The starting design is a 119-residue nanobody (VHH) modelled against an EexN family lipoprotein from Enterobacterales. Every structure and outcome here is a computed prediction, not a laboratory measurement.

Target sequence: MKLKTLTFIVLASVAALTGCEDKTSVDWYMAHHDDMLAKYRECIFNHNFVPTDCQNARSALHREKAKPDVAEGYKQILKDLDKARVQEPIADLN

Starting design: EVQLLESGGGEVQPGGSLRLSCAASGFPLEFIEMSWYRQAPGKQREWVSVIRISGKTYYAESVKGRFTISRDNAKNTLYLQMSSLRAEDTAVYYCAKVRFKGPSKPDYWGQGTLVTVKP

Backbone model:
Amino acid sequence: MKLKTLTFIVLASVAALTGCEDKTSVDWYMAHHDDMLAKYRECIFNHNFVPTDCQNARSALHREKAKPDVAEGYKQILKDLDKARVQEPIADLN
Amino acid sequence: EVQLLESGGGEVQPGGSLRLSCAASGFPLEFIEMSWYRQAPGKQREWVSVIRISGKTYYAESVKGRFTISRDNAKNTLYLQMSSLRAEDTAVYYCAKVRFKGPSKPDYWGQGTLVTVKP
């Protein structure tokens, strides 16, 4: 318990040592793929890309999408969004 | 504000190729199902192709194998690559978006770009 707590505090302190870093910047998201993908998912499922952090997460995602973890996360997010949409057969769109 | 702006239309001989572009603004392109329609003189507007949010693509039987829909989500642009063009492909081509909720019908159209296939 104490060692796990200390490790957690140290990890949080190391993140803070990058200064007053903007954890919503494009560069920050490019370096933190899990956070980038989580923010992108939140924004696209809320149908709201007006916030700057949403725009920056999308920009970072597209710059990093050649990397396997981003490509897979992105593909899964778009599949899940597609499933959440009520869809009719293509032939009935006309 | 939503805007869709088509470009790339023009005159081409039978068997030729054209690439249409549709620049979207006001929404992330991958957020919405996007489609191409066309309207020949004296005819009703007809569906040509769709790209779903997932990236899966579908085509009208009349263009299957000759046309390819694609998108570049980073550039927020939809494309239609047309090859083996025929006289019957002459039409004004429109890109369209479908609202996320509600009927799977276009809710916004571009101004269109004219494709003319001349003998």

Residues are numbered sequentially along each chain, not by an antibody scheme. In the binder's CDR1 loop, Glu30 forms a salt bridge with target Arg58, and Phe31 rests on target Ile44 and His47. In CDR2, Arg52, Ile53 and Ser54 lie along the target helix bearing Leu78, Leu81 and Asp82. CDR3 gathers around target Arg85, while the framework adds contacts on either side.

## Step 1: Positions 52 and 100

Binder Arg52 lies against target Asp82 and hydrogen-bonds to Gln87. Binder Phe100 contacts target His47, Leu81 and Arg85, with a backbone hydrogen bond to the last. Is binding lost with Arg52 to Glu and Phe100 to Arg?

Prediction: Yes, modelled binding declines sharply, and the starting design remains the reference, the best so far. No reliable pose emerges. Charge repulsion is plausible at both sites, with Glu near target Asp82 and Arg near target Arg85.

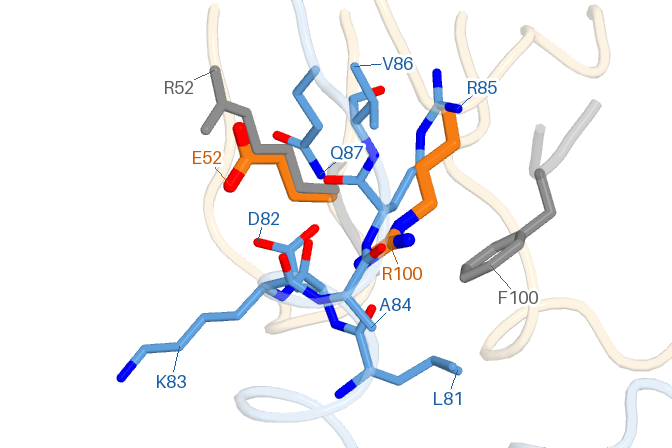
Arg52 to Glu and Phe100 to Arg are overlaid on the earlier pose, with old side chains gray, new ones orange and target residues, including Asp82 and Arg85, blue. The close-ups each come from a single predicted structure, whose polar contacts are dashed; the discussion ignores those that don't recur across predictions.

## Step 2: Positions 52 and 98

Binder Arg52 meets target Asp82 and Gln87, while Val98 in CDR3 grazes target Arg85. How would Arg52 to Thr and Val98 to Lys change the interaction?

Prediction: It would likely change little, and the reference stands. Thr52 only brushes target Asp82, and Lys98 finds no steady partner. Binder Arg99 and Ser104 lose their hydrogen bonds to target Arg85, so the contacts do not explain the even result.

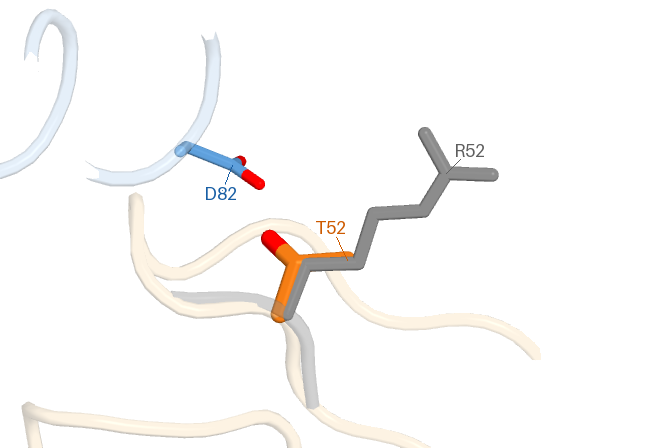
Arg52 to Thr appears beside target Asp82, with the old binder overlaid on the new pose.

## Step 3: Positions 31 and 104

Binder Phe31 rests on target Ile44 and His47, and Ser104 in CDR3 hydrogen-bonds to target Arg85. With Phe31 to Leu and Ser104 to Thr, would the binder hold on more firmly?

Prediction: No, about as firmly as before, so neither mutation is kept. Leu31 retains both partners, suggesting that an aromatic ring is unnecessary there. Thr104 only skims target Arg85 and Leu93, while binder Glu30 gains contact with target Ile44.

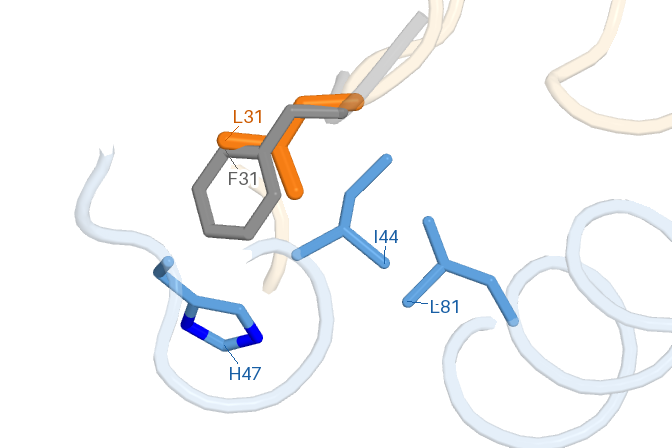
Phe31 to Leu is shown with target Ile44, His47 and Leu81.

## Step 4: Positions 31 and 100

Binder Phe31 touches target Ile44 and His47, and binder Phe100 touches target His47, Leu81 and Arg85. Is binding lost with Phe31 to Ile and Phe100 to Gln?

Prediction: Yes, computed binding declines. The pose is uncertain. Ile branches close to the backbone and may fit poorly, or polar Gln may be a poor substitute for a nonpolar ring.

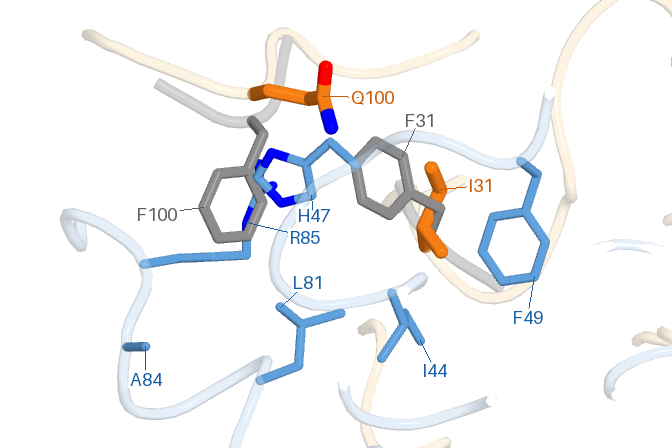
Phe31 to Ile and Phe100 to Gln are shown with target Ile44, His47, Leu81 and Arg85.

## Step 5: Positions 58 and 100

Tyr58 in CDR2 leans on target Ile90, and binder Phe100 sits among target His47, Leu81 and Arg85. How would Tyr58 to His and Phe100 to Thr change the interaction?

Prediction: They would weaken it greatly, leaving no dependable pose. Both put a smaller, more polar side chain at a packing site, which may cost nonpolar contact, but their effects cannot be separated.

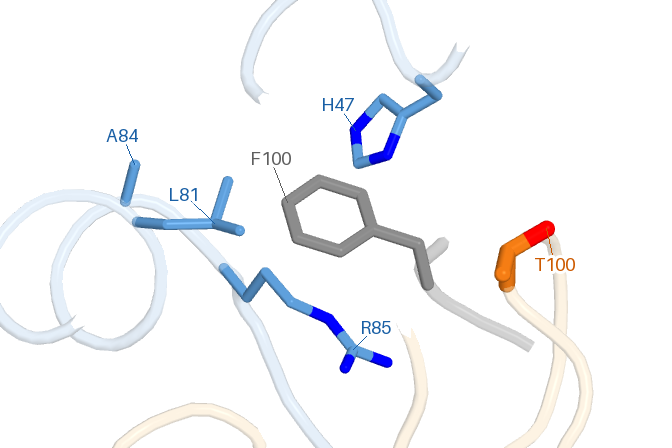
Phe100 to Thr is shown with target His47, Leu81 and Arg85.

## Step 6: Positions 52 and 53

Binder Arg52 meets target Asp82 and Gln87, and its neighbour Ile53 nestles against target Leu78, Leu81 and Asp82. Would Arg52 to Thr and Ile53 to Leu give a firmer hold?

Prediction: No, a far weaker one is expected, and the binder cannot be placed reliably. Because Thr52 is tolerated in step 2, suspicion falls on Leu53, whose different branching may not suit the helix surface.

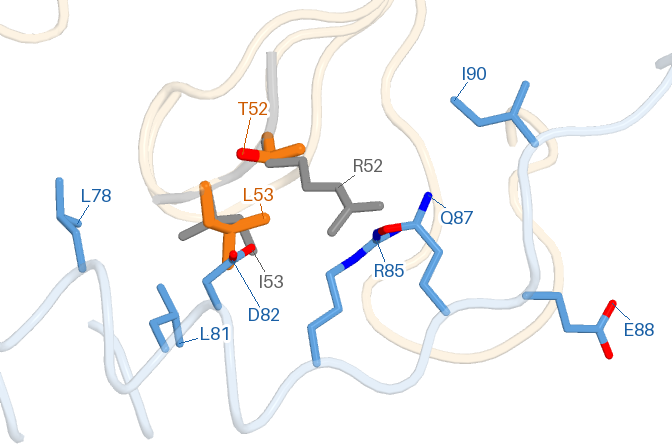
Arg52 to Thr and Ile53 to Leu are shown with target Leu78, Leu81, Asp82 and Gln87.

## Step 7: Position 29

Leu29 in CDR1 makes only glancing contact with target Arg58. Is binding lost with Leu29 to Arg?

Prediction: Yes, modelled binding falls, and the pose is unresolved. The new charge may repel target Arg58, or the leucine may be needed to support the shape of its own loop.

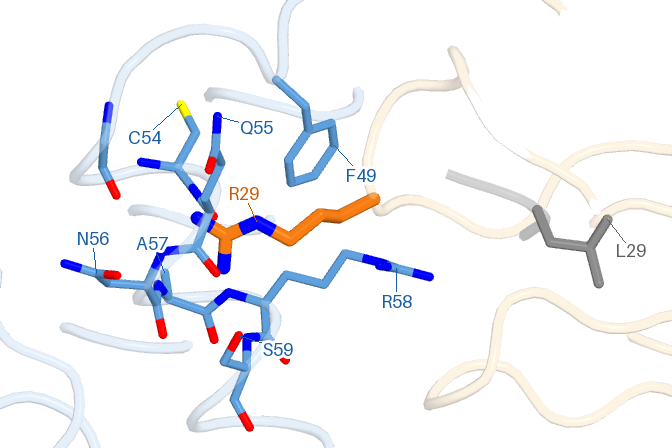
Leu29 to Arg is overlaid on the earlier pose near target Phe49, Gln55 and Arg58.

## Step 8: Positions 29 and 104

Binder Leu29 grazes target Arg58, and binder Ser104 hydrogen-bonds to target Arg85. What would Leu29 to Glu and Ser104 to Tyr do to the interaction?

Prediction: They would weaken it, with no trustworthy pose. Variants with either charge at position 29 fare worse, which fits a structural role for leucine better than simple repulsion. The bulky Tyr104 may also contribute.

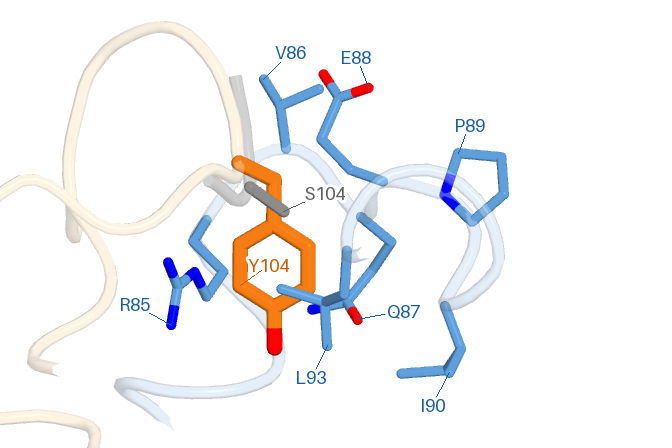
Ser104 to Tyr is shown with target Arg85, Gln87, Glu88 and Leu93.

## Step 9: Positions 30 and 52

Binder Glu30 pairs with target Arg58, hydrogen-bonds to Tyr40 and His62, and lies against Tyr40 and Leu78. Binder Arg52 meets target Asp82 and Gln87. With Glu30 to Ile and Arg52 to Thr, would the binder hold on more firmly?

Prediction: No, much less firmly, and no clear pose forms. Given step 2, Ile30 is the likelier cause, since it can make neither the salt bridge nor the side-chain hydrogen bonds.

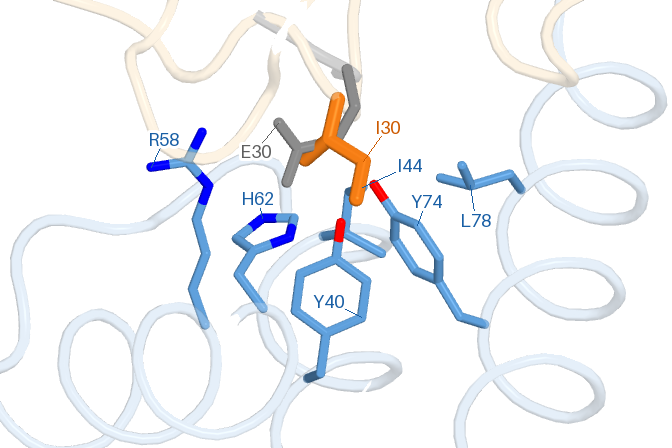
Glu30 to Ile is overlaid on the earlier pose among target Tyr40, Arg58, His62 and Leu78.

## Step 10: Position 104

Binder Ser104 hydrogen-bonds to target Arg85. Is binding lost with Ser104 to Asn?

Prediction: No, computed binding is preserved, and the reference is unchanged. Asn104 settles against target Gln87 instead, while binder Glu33 comes near the like-charged target Asp82. The serine's hydrogen bond appears dispensable.

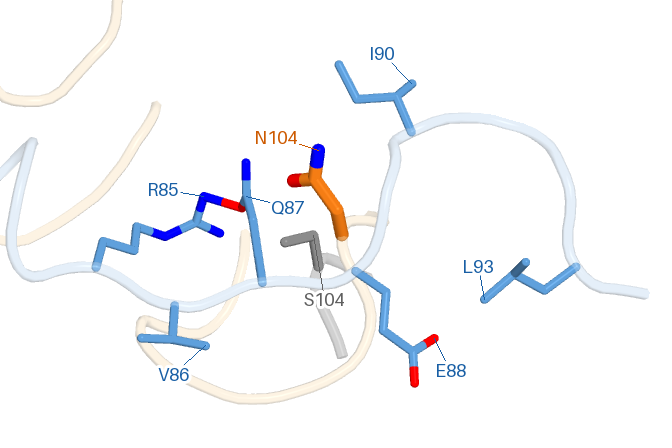
Ser104 to Asn is shown with target Arg85, Val86 and Gln87.

## Step 11: Positions 53 and 98

Binder Ile53 sits against target Leu78, Leu81 and Asp82, while binder Val98 hardly reaches target Arg85. How would Ile53 to Val and Val98 to Trp change the interaction?

Prediction: They would strengthen it, and both carry forward into a new reference. Val53 keeps the same partners and adds a backbone hydrogen bond to target Asp82. Trp98 reaches target Leu93, whose backbone now hydrogen-bonds to binder Tyr37. Meanwhile, binder Phe100 loses its packing against target Leu81 and Arg85, and binder Glu33 nears target Asp82. The large indole plausibly covers nonpolar surface beyond valine's reach, though this step isolates neither mutation.

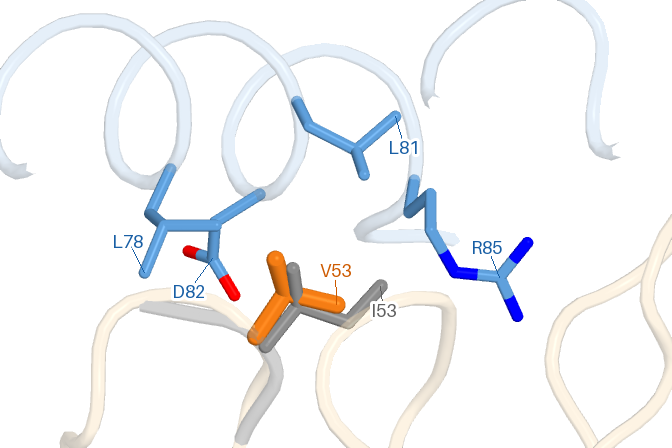
Ile53 to Val is shown with target Leu78, Leu81 and Asp82.

## Step 12: Positions 32 and 100

Ile32 in CDR1 brushes target Arg85, to which binder Phe100 retains a backbone hydrogen bond. Would Ile32 to Tyr and Phe100 to Trp tighten the hold?

Prediction: No, the modelled hold loosens. Both new rings contact target His47, with Tyr32 adding a hydrogen bond, and Trp100 also meets target Leu81 and Arg85. However, binder Glu30 and Val53 lose target Leu78, and binder Arg52 loses its packing against target Asp82. The added bulk may ease the binder off that helix.

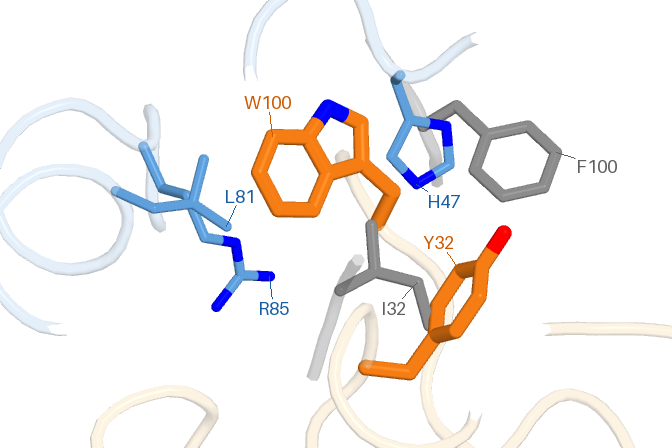
Ile32 to Tyr and Phe100 to Trp are shown with target His47, Leu81 and Arg85.

## Step 13: Positions 31 and 100

In the reference, binder Phe31 covers target Ile44, His47 and Phe49, and binder Phe100 has its backbone bond to target Arg85. Is binding lost with Phe31 to Gly and Phe100 to Leu?

Prediction: No, computed binding improves, and this variant becomes the reference. Gly31 only skims target Ile44, His47 and Leu81, but binder Pro28 now reaches Ile44. Leu100 keeps the backbone bond and rests on target His47. Less bulk may let the loops seat better, although either mutation could be responsible.

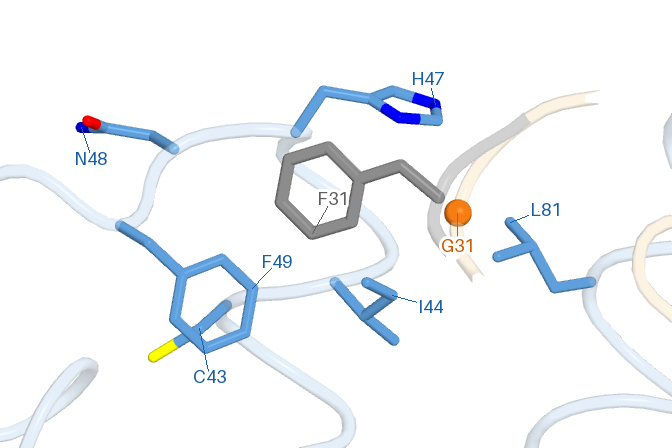
Phe31 to Gly is shown with target Ile44, His47 and Phe49.

## Step 14: Positions 30 and 104

Binder Glu30 bonds to target Tyr40 and Arg58 and touches Leu78. Binder Ser104 now grazes target Val86, Gln87 and Glu88. How would Glu30 to Asp and Ser104 to Tyr affect the interaction?

Prediction: They would weaken it severely. Asp30 keeps both bonds and adds one to target His62, but no longer touches Leu78. Tyr104 lies against target Gln87, Glu88 and Leu93. Despite other new hydrogen bonds, binder Glu33 loses its salt bridge to target Arg85, and binder Pro28 loses target Ile44. The shorter acid or the larger ring may shift the binder unfavourably.

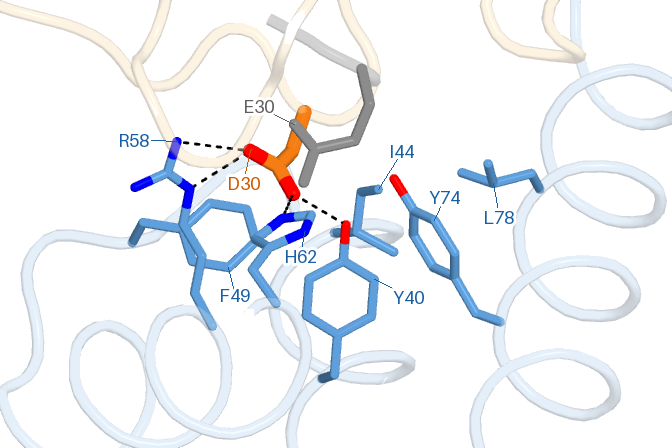
Glu30 to Asp is shown with target Tyr40, Arg58, His62 and Leu78.

## Step 15: Position 53

Binder Val53 contacts target Leu78, Leu81 and Asp82, with a backbone hydrogen bond to the last. With Val53 to Ile, would the binder hold on more firmly?

Prediction: Yes, more firmly, and the reference takes back Ile53. It keeps those contacts and also reaches target Arg85, so its extra carbon probably fills space that valine leaves. This suggests that Trp98 drives the gain in step 11.

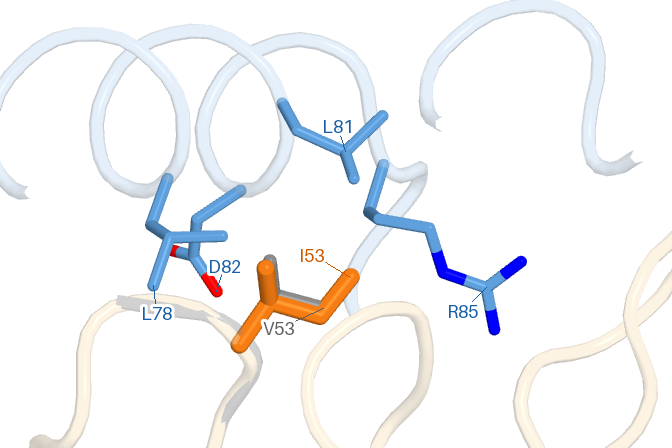
Val53 to Ile is shown with target Leu78, Leu81, Asp82 and Arg85.

## Step 16: Position 54

Ser54 in CDR2 sits against target Asp82. Is binding lost with Ser54 to Arg?

Prediction: Yes, modelled binding drops steeply. Arg54 touches target Lys79 and Asp82 without forming a salt bridge. Binder Ile53 loses its backbone bond to target Asp82, binder Ser104 its bond to target Arg85, and binder Glu30 trades target Leu78 for Ile44. A long, positive side chain beside a lysine probably disturbs the fit.

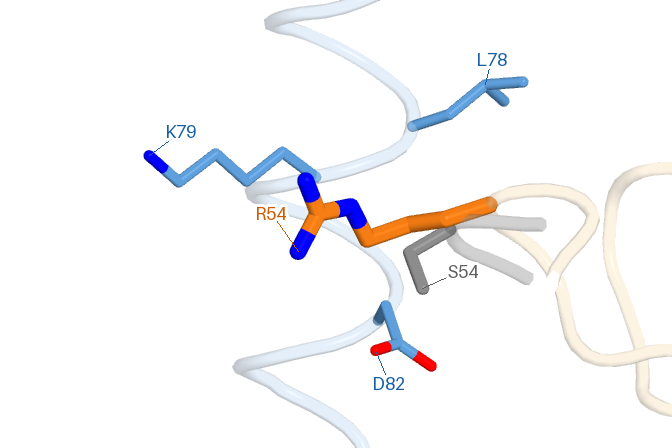
Ser54 to Arg is shown with target Leu78, Lys79 and Asp82.

## Step 17: Positions 30 and 31

Binder Glu30 engages target Tyr40, Arg58 and Leu78, while binder Gly31 skims target Ile44, His47 and Leu81. How would Glu30 to Asp and Gly31 to Asp change the interaction?

Prediction: They would weaken it greatly, and no reliable pose remains. Asp30 is shared with step 14, hinting that length matters there, while Asp31 may force a charge against a largely nonpolar patch.

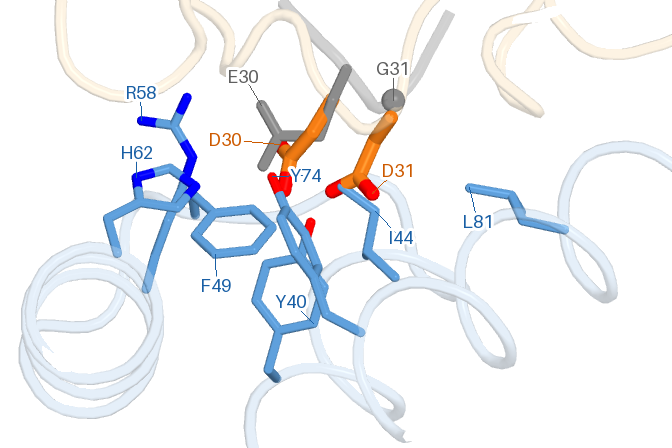
Glu30 to Asp and Gly31 to Asp are overlaid on the earlier pose near target Tyr40, Ile44 and Arg58.

## What this target wants

The best design overall comes from step 15. It differs from the start by Phe31 to Gly, Val98 to Trp and Phe100 to Leu, and is predicted to bind far better, with a confidently modelled interface.

Final design: EVQLLESGGGEVQPGGSLRLSCAASGFPLEGIEMSWYRQAPGKQREWVSVIRISGKTYYAESVKGRFTISRDNAKNTLYLQMSSLRAEDTAVYYCAKWRLKGPSKPDYWGQGTLVTVKP

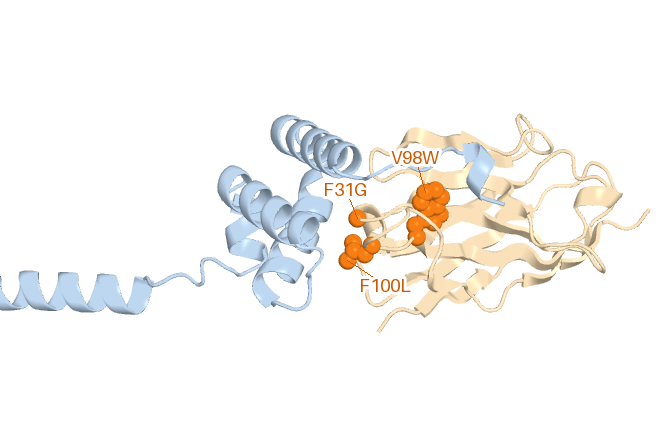
The final complex shows the target in pale blue and the binder in pale orange, with side chains that differ from the start as orange spheres.

The predictions favor a binder that meets two target arginines with acids: Glu30 for target Arg58, and Glu33 for target Arg85, which also makes backbone hydrogen bonds with binder positions 99 and 100. They favor well-fitted nonpolar side chains elsewhere, with Ile53 on target Leu78 and Leu81, Trp98 on target Leu93, and Leu100 on target His47 in combination with Gly31. Of these, only the preference for Ile over Val at position 53 is tested alone. Binder Pro28, Tyr58 and framework residues such as Trp47 and Asn73 extend the modelled interface, while position 52 can tolerate Thr and position 104 accepts Thr or Asn.

The predictions argue against Arg at binder position 54 and a charge in place of Leu29. Less certainly, because the mutations come in pairs, they disfavor shortening or removing the acid at 30, Leu at 53, polar or charged residues at 100, and larger rings at 32, 100 or 104. Added bulk appears to help only where it reaches new target surface without displacing the main anchors.